# Fitting an antibody to a putative endonuclease domain

The surface this antibody covers runs from a glycine-rich loop near the target's N terminus, along a strand that mixes acidic and hydrophobic residues, to a patch near the C terminus. The target is a putative restriction endonuclease domain-containing protein from Methylobacteriaceae, and the binder is an Fv. All structures and binding outcomes here are computer predictions, not measurements.

Target sequence: MLPGGLCVPIDTQTAFEPDALVYCGERLAPDAITVPEPIIVIEVISPSTKQVDIGAKLLGYFRLPSLQHYLILDTERRTVIHHRRSTGDLIETRIAASGDLSLDPPGLTLAVASLFAEP

Starting Fv: VH: QVQLVQSGAEVKKPGSSVKVSCKASGGSISRFRIGWVRQAPGQGLEWVGSVTPIFGSTNYARKFQGRVTITADKSSNIAYMELTSLRFEDTAVYYCARIRYTFSQYPIYFKSYYMDVWGQGTTVTVSS VL: QSALTQPPSASGSPGQSVTISCTGTYNGNPGYPTISWYQQHAGKVPKLMIFEDSKRPSGVPDRFSGSKSGNTASLTVSGLQAEDEADYYCSSYVFLRKSIVFGGGTKLTVL

The two are predicted to dock like this:
Amino acid sequence: MLPGGLCVPIDTQTAFEPDALVYCGERLAPDAITVPEPIIVIEVISPSTKQVDIGAKLLGYFRLPSLQHYLILDTERRTVIHHRRSTGDLIETRIAASGDLSLDPPGLTLAVASLFAEP
Amino acid sequence: QVQLVQSGAEVKKPGSSVKVSCKASGGSISRFRIGWVRQAPGQGLEWVGSVTPIFGSTNYARKFQGRVTITADKSSNIAYMELTSLRFEDTAVYYCARIRYTFSQYPIYFKSYYMDVWGQGTTVTVSS
Amino acid sequence: QSALTQPPSASGSPGQSVTISCTGTYNGNPGYPTISWYQQHAGKVPKLMIFEDSKRPSGVPDRFSGSKSGNTASLTVSGLQAEDEADYYCSSYVFLRKSIVFGGGTKLTVL
């Protein structure tokens, strides 16, 4: 049973609904409503609109200790904004239009071109 | 077992608005996403948009962006689709449906959706 | 236009098998989701026949089967019966558009 979409709770008042995620552990049940400890979160944004939610989501997602990577797919520019957890309280940000993204942990490699393939 | 019952047929003039209701029974709409699909006479199925009632979030097909508003009232267990600035081309049967999700691949969980319970449809006719 | 392409019609005789294609599905793309199929009899609401490429909901006869290979999904109806005469739509979710899309539909005629 889908309760309206898969969400990532941040605190008792805040949850986000990412477009894709990676979770370490057993395969999610089809009726799961939350993923409390994602490792990677991916969101797709409209390129013609404001970026108002990106800052709040960046702060919110990285409050989760499990989260290592937050990817923002800009469909207009066909670029990936890759935020990754670094040492201390730092978040490293890179912008990629081509090549591969190294997502470690958990040890995934994603080709930027494959993220933007369309039917 | 979830059932979706829609409001009755509507006849509207061009430039006006229509608001179609979709009442769920046998389950709470807080537990699933509601989608809207339309079908013009003699034509195929066309996606309109959806609402996720528990979060109030919506997604609209590009064609309808700016003219459609999809909402849900969790207390009455009713979802709504309102289409404004009606045109003759908006004449269609409008269906609501319960959206279920599935995963496209492991270990990356890309959400994918299908519709397993459908309302009976609401005929909206736009004529002068 | 739909990004999913179906033949406009298909036909078969009772007892035969008919396969309806749905082209434009990308196999192996991490962002490409699963295919579902809907049956719609004339004047009736659509009914889910296949989800997750090949799974049948409870109550759908096993003579309906789905598959996906490469860029093409297929719905096969075996042991064709008169009641199978209907329109059939493939559907998918387009991740980058956050939208559901439908194929143009195939009218299946039982001869």

Numbering is sequential along each chain rather than by an antibody scheme. Binder residues are marked heavy or light, and all others belong to the target. Each variant is built on the running best and compared with it.

## 1. What happens with heavy F55W and light Y32L?

The pair is predicted to impair binding, so the starting design stays. Heavy F55 in CDR-H2 grazes C7 and A15, while light Y32 in CDR-L1 has no stable contact. The variant cannot be placed reliably on the target, and neither replacement can be singled out.

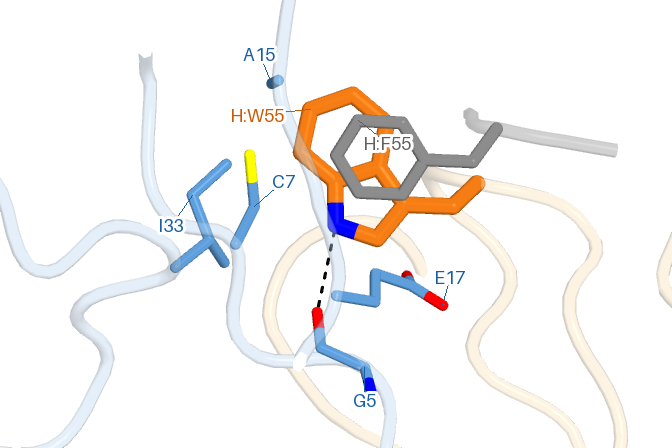
Heavy F55W near C7, A15 and E17, with the old side chain gray, the new one orange and target residues blue. These views use one predicted model apiece and draw its polar contacts as dashes; only those that persist from model to model count as bonds in the text.

## 2. How do heavy R33I and heavy S57K fare?

This variant is predicted to bind more weakly and is set aside. Heavy R33 in CDR-H1 rests against G4 and forms a salt bridge with E17, whereas heavy S57 in CDR-H2 has no regular partner. Isoleucine cannot make that bridge, a plausible cost, but the new binding geometry is uncertain and the lysine may also matter.

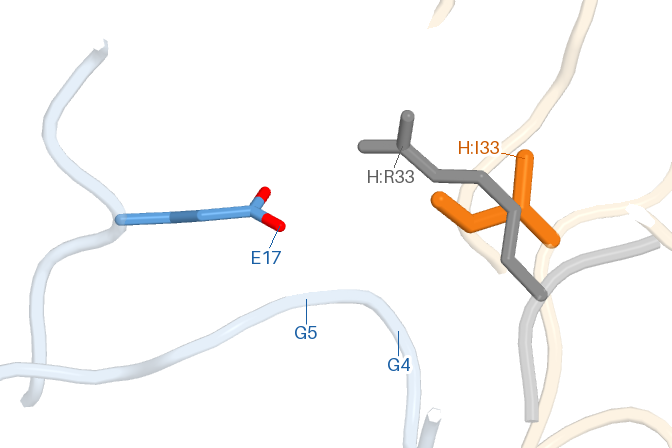
Heavy R33I beside G4, G5 and E17.

## 3. What does heavy R100Q do?

It is predicted to stabilize the complex and becomes the running best. The arginine in CDR-H3 makes no lasting contact, and the glutamine just brushes L2 and P3. So light a touch explains little, though a shorter, neutral side chain may sit more easily beside these nonpolar residues.

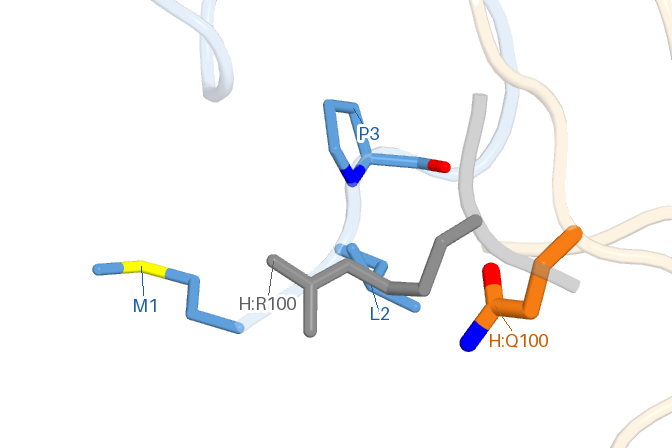
Heavy R100Q near M1, L2 and P3.

## 4. What follows from light L96D?

Weaker binding is predicted, and the leucine stays. From CDR-L3 it nestles against T75, L115 and F116, but aspartate keeps only T75. The binder shifts, gaining salt bridges to D19 and E43 while heavy K111 lets go of L6. A charged group is probably a poor match for this hydrophobic patch.

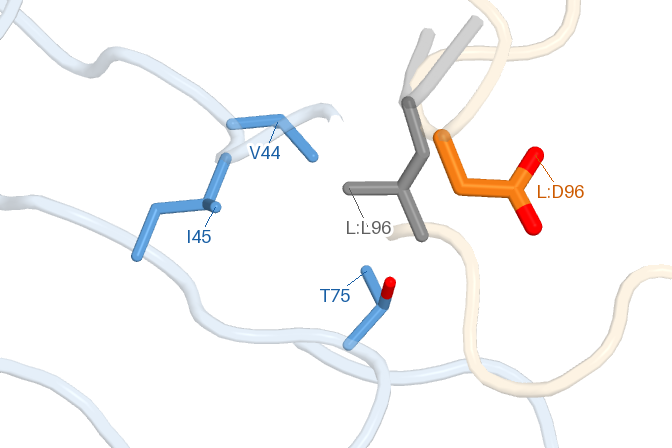
Light L96D near V44, I45 and T75, with the old binder laid onto the new pose.

## 5. What comes of heavy K111R?

Predicted binding is essentially unchanged, so the lysine remains. Both residues, in CDR-H3, hydrogen-bond to the backbone of L6, P18 and D19. Arginine adds contact with D19 but lacks lysine's salt bridge to E17, and contacts with G4 and Y23 lapse elsewhere. The gains and losses may cancel.

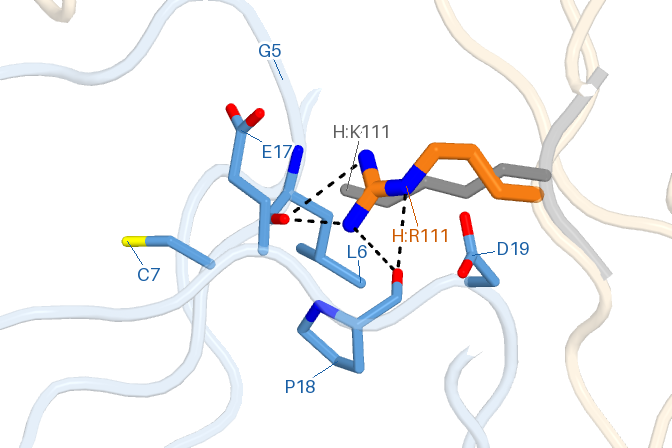
Heavy K111R among L6, E17, P18 and D19.

## 6. And heavy R31Y together with heavy K111R?

The modelled complex is about as stable as the running best, and neither replacement is kept. In CDR-H1, heavy Y31 preserves the backbone bond to G4 and adds contact with M1. Heavy R111 lies against L6, E17 and D19 without a salt bridge, and CDR-H2 reaches P3. Extra contacts need not improve a prediction.

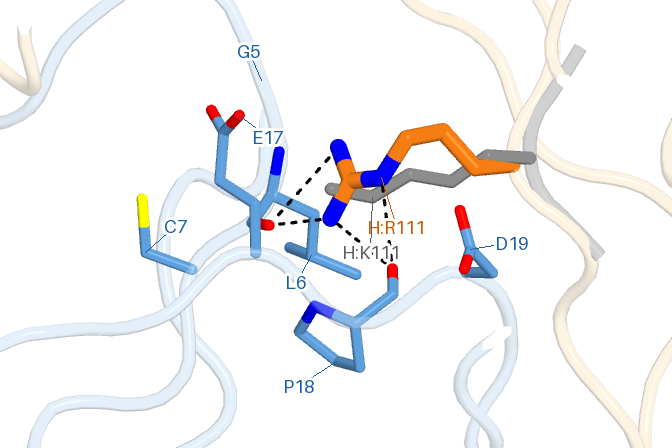
Heavy K111R, in the paired variant, beside L6, E17, P18 and D19.

## 7. What is the effect of light P30V?

Valine is predicted to destabilize the complex, so proline stays. Both touch L115 from CDR-L1, leaving the local contacts uninformative. Elsewhere, light Y26 gains E118 and P119, while heavy K111 loses its bond to L6. Proline's rigid ring may help shape the loop.

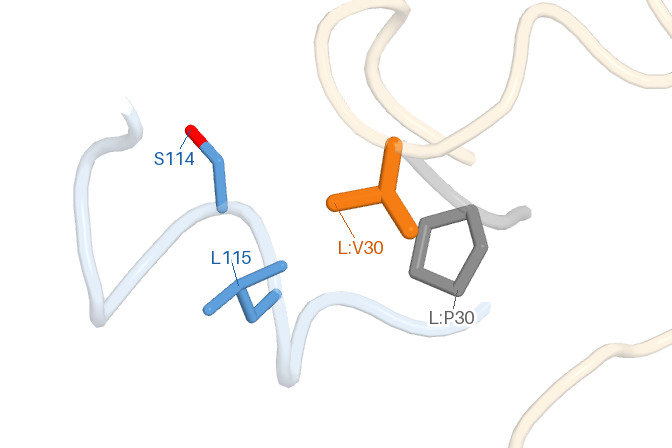
Light P30V next to S114 and L115.

## 8. What do heavy T52F and heavy Y101R bring?

Together they are predicted to bind far more tightly, giving a new running best. In CDR-H2, heavy T52 only skims E17, whereas phenylalanine covers G4 and G5, whose lack of side chains lets a flat ring approach closely.

In CDR-H3, heavy Y101 lies along P3 to L6 and bonds to the backbone of A32. Arginine keeps most of this and adds hydrogen bonds to the backbone of P3 and P30. Elsewhere, bonds form to G4, G25 and D19, although heavy R31 releases G4 and heavy K111 releases L6. This variant alone cannot divide the credit.

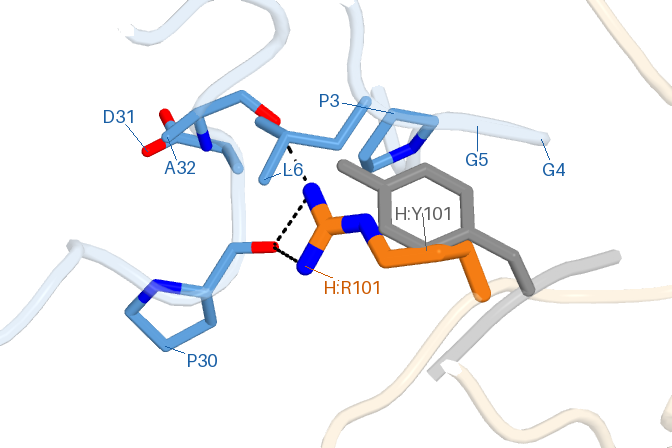
Heavy Y101R among P3, G5, L6, P30 and A32.

## 9. How does light Y26W fare?

The replacement is predicted to impair binding and is dropped. Tyrosine in CDR-L1 touches E118 and P119, but tryptophan touches only P119. Despite some new contacts elsewhere, heavy R101 loses its bonds to P3 and P30, suggesting that the bulkier ring disturbs the fit at a distance.

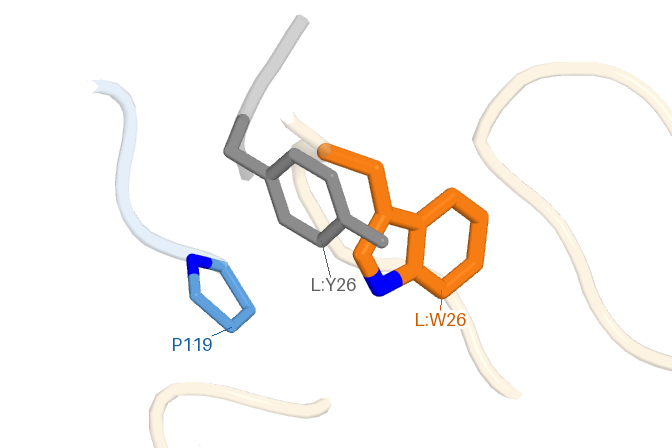
Light Y26W beside P119, with the old binder laid onto the new pose.

## 10. What happens with heavy Y109W and heavy Y113F?

This CDR-H3 pair is predicted to bind more weakly, and both tyrosines stay. Heavy W109 keeps the backbone pairing with L21 and spreads onto L6 and A20. Heavy F113 loses tyrosine's faint contacts with G4 and E17. A salt bridge to E17 appears elsewhere, but contacts with P3, G5 and A15 disappear. Either added bulk or the missing hydroxyl could be responsible.

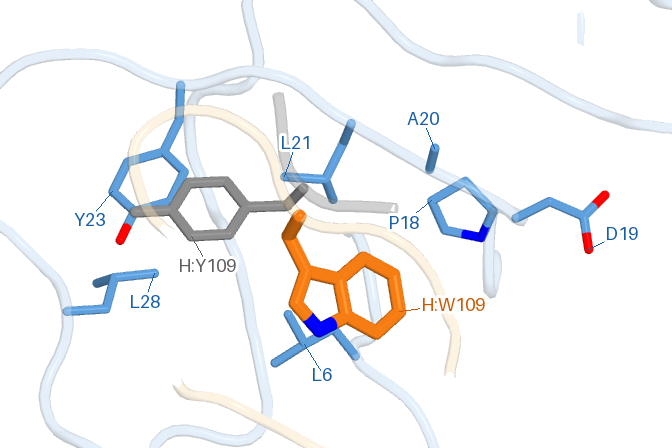
Heavy Y109W near L6, A20 and L21.

## 11. What about heavy R101Y with heavy F103Y?

A large drop in binding is predicted, so the running best stands. Tyrosine at heavy 101 still bonds to A32 but loses P3 and P30, and other contacts with G4 and G5 fall away. Heavy 103, also in CDR-H3, has no persistent contact in either form. Suspicion falls on the loss of arginine, though two residues change.

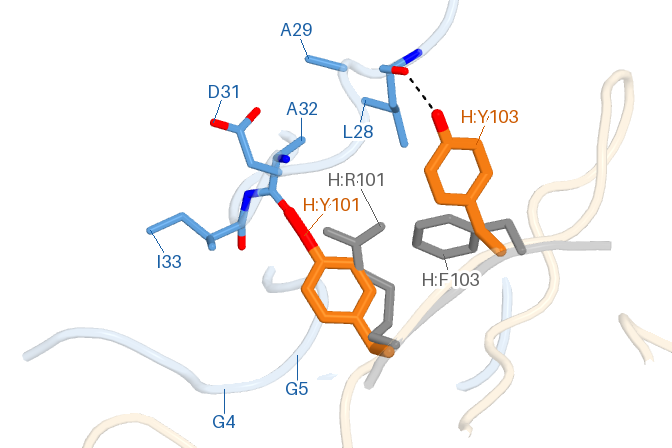
Heavy R101Y and heavy F103Y near G4, G5, L28 and A32.

## 12. What do heavy F55Y and light F95G do?

They are predicted to destabilize the complex greatly, and neither is retained. Heavy Y55 meets C7 and A15 just as phenylalanine does. In CDR-L3, light F95 covers D19, A20 and V44, while glycine scarcely reaches V44. The vacated space is the likelier cause, although this variant does not isolate it.

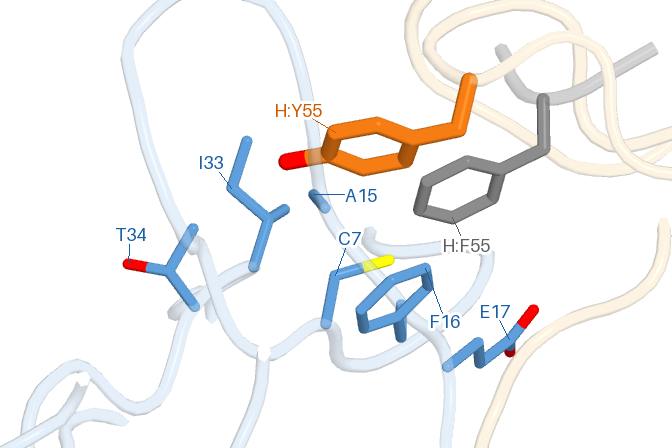
Heavy F55Y beside C7, A15 and I33.

## 13. What follows from heavy R101I?

The variant is predicted to bind much more weakly, so arginine stays. Isoleucine touches G4 and G5 but makes none of the hydrogen bonds to P3, P30 and A32, and heavy Y106 loses G25 and R27. This single replacement isolates heavy 101, where arginine's reach and hydrogen-bond donors appear to suit the target's loop backbone.

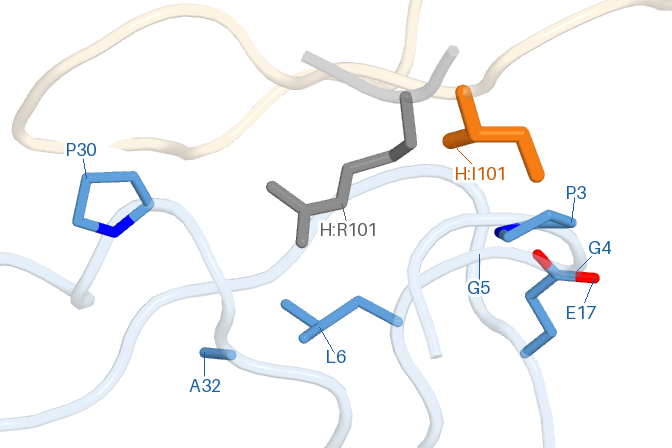
Heavy R101I among P3, G4, G5, P30 and A32.

## 14. What comes of heavy F103Y with heavy K111R?

The combination is predicted to improve binding and is carried forward. Heavy 103 still has no steady partner. Heavy K111 engages only D19, whereas arginine forms salt bridges with both E17 and D19 and bonds to the backbone of E17 and P18. Heavy R31 also regains G4.

Arginine's broad charged group plausibly spans the two acids. Yet it makes no predicted difference in variants 5 and 6, so any benefit may depend on the intervening replacements or on heavy Y103.

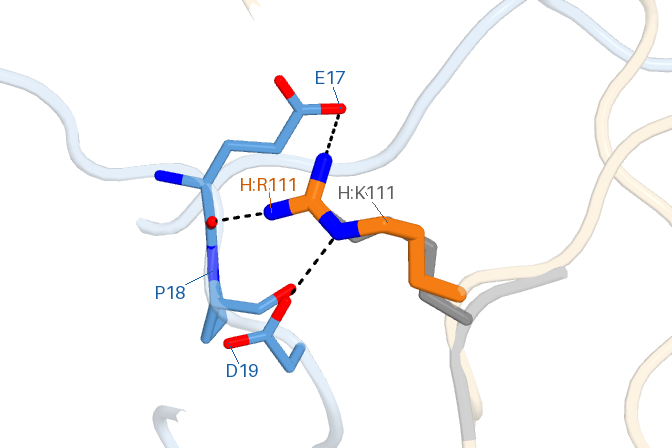
Heavy K111R beside E17, P18 and D19.

## What does this target want from a binder?

Variant 14 is the best overall, predicted to bind far more tightly than the start, with a confidently modelled interface. It carries heavy T52F, R100Q, Y101R, F103Y and K111R, and an unchanged light chain.

Final Fv: VH: QVQLVQSGAEVKKPGSSVKVSCKASGGSISRFRIGWVRQAPGQGLEWVGSVFPIFGSTNYARKFQGRVTITADKSSNIAYMELTSLRFEDTAVYYCARIQRTYSQYPIYFRSYYMDVWGQGTTVTVSS VL: QSALTQPPSASGSPGQSVTISCTGTYNGNPGYPTISWYQQHAGKVPKLMIFEDSKRPSGVPDRFSGSKSGNTASLTVSGLQAEDEADYYCSSYVFLRKSIVFGGGTKLTVL

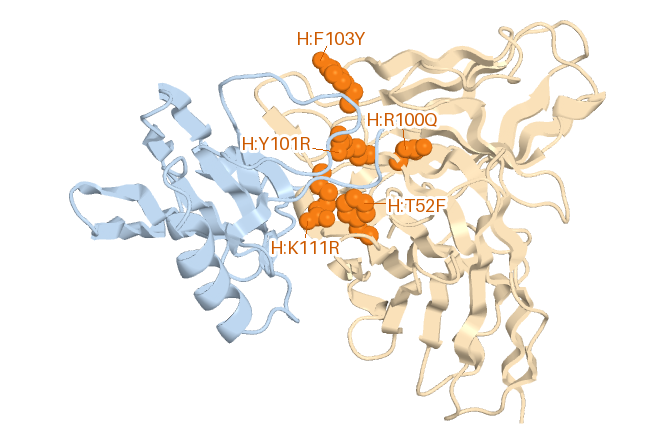
The final complex, with the target pale blue, the binder pale orange and side chains that differ from the start as orange spheres.

The predictions favor a binder that grips exposed backbone. The clearest preference is arginine at heavy 101, bonding to the loops around P3, P30 and A32, with neutral glutamine at heavy 100. Heavy P107, Y109 and R111 pair with the backbone from D19 to Y23. The acids E17 and D19 are met by positive side chains at heavy 33, heavy 111 and light 98.

Nonpolar contacts complete the favored interface: leucine at light 96 against F116 and, on evidence from paired replacements, phenylalanine at heavy 52 over the glycines and at light 95 against A20 and V44.

The predictions discourage a charge at light 96, isoleucine or probably tyrosine at heavy 101, and valine in place of light P30. They also caution against stripping the ring from light 95 or enlarging existing rings, since every variant that introduces tryptophan is predicted to bind more weakly.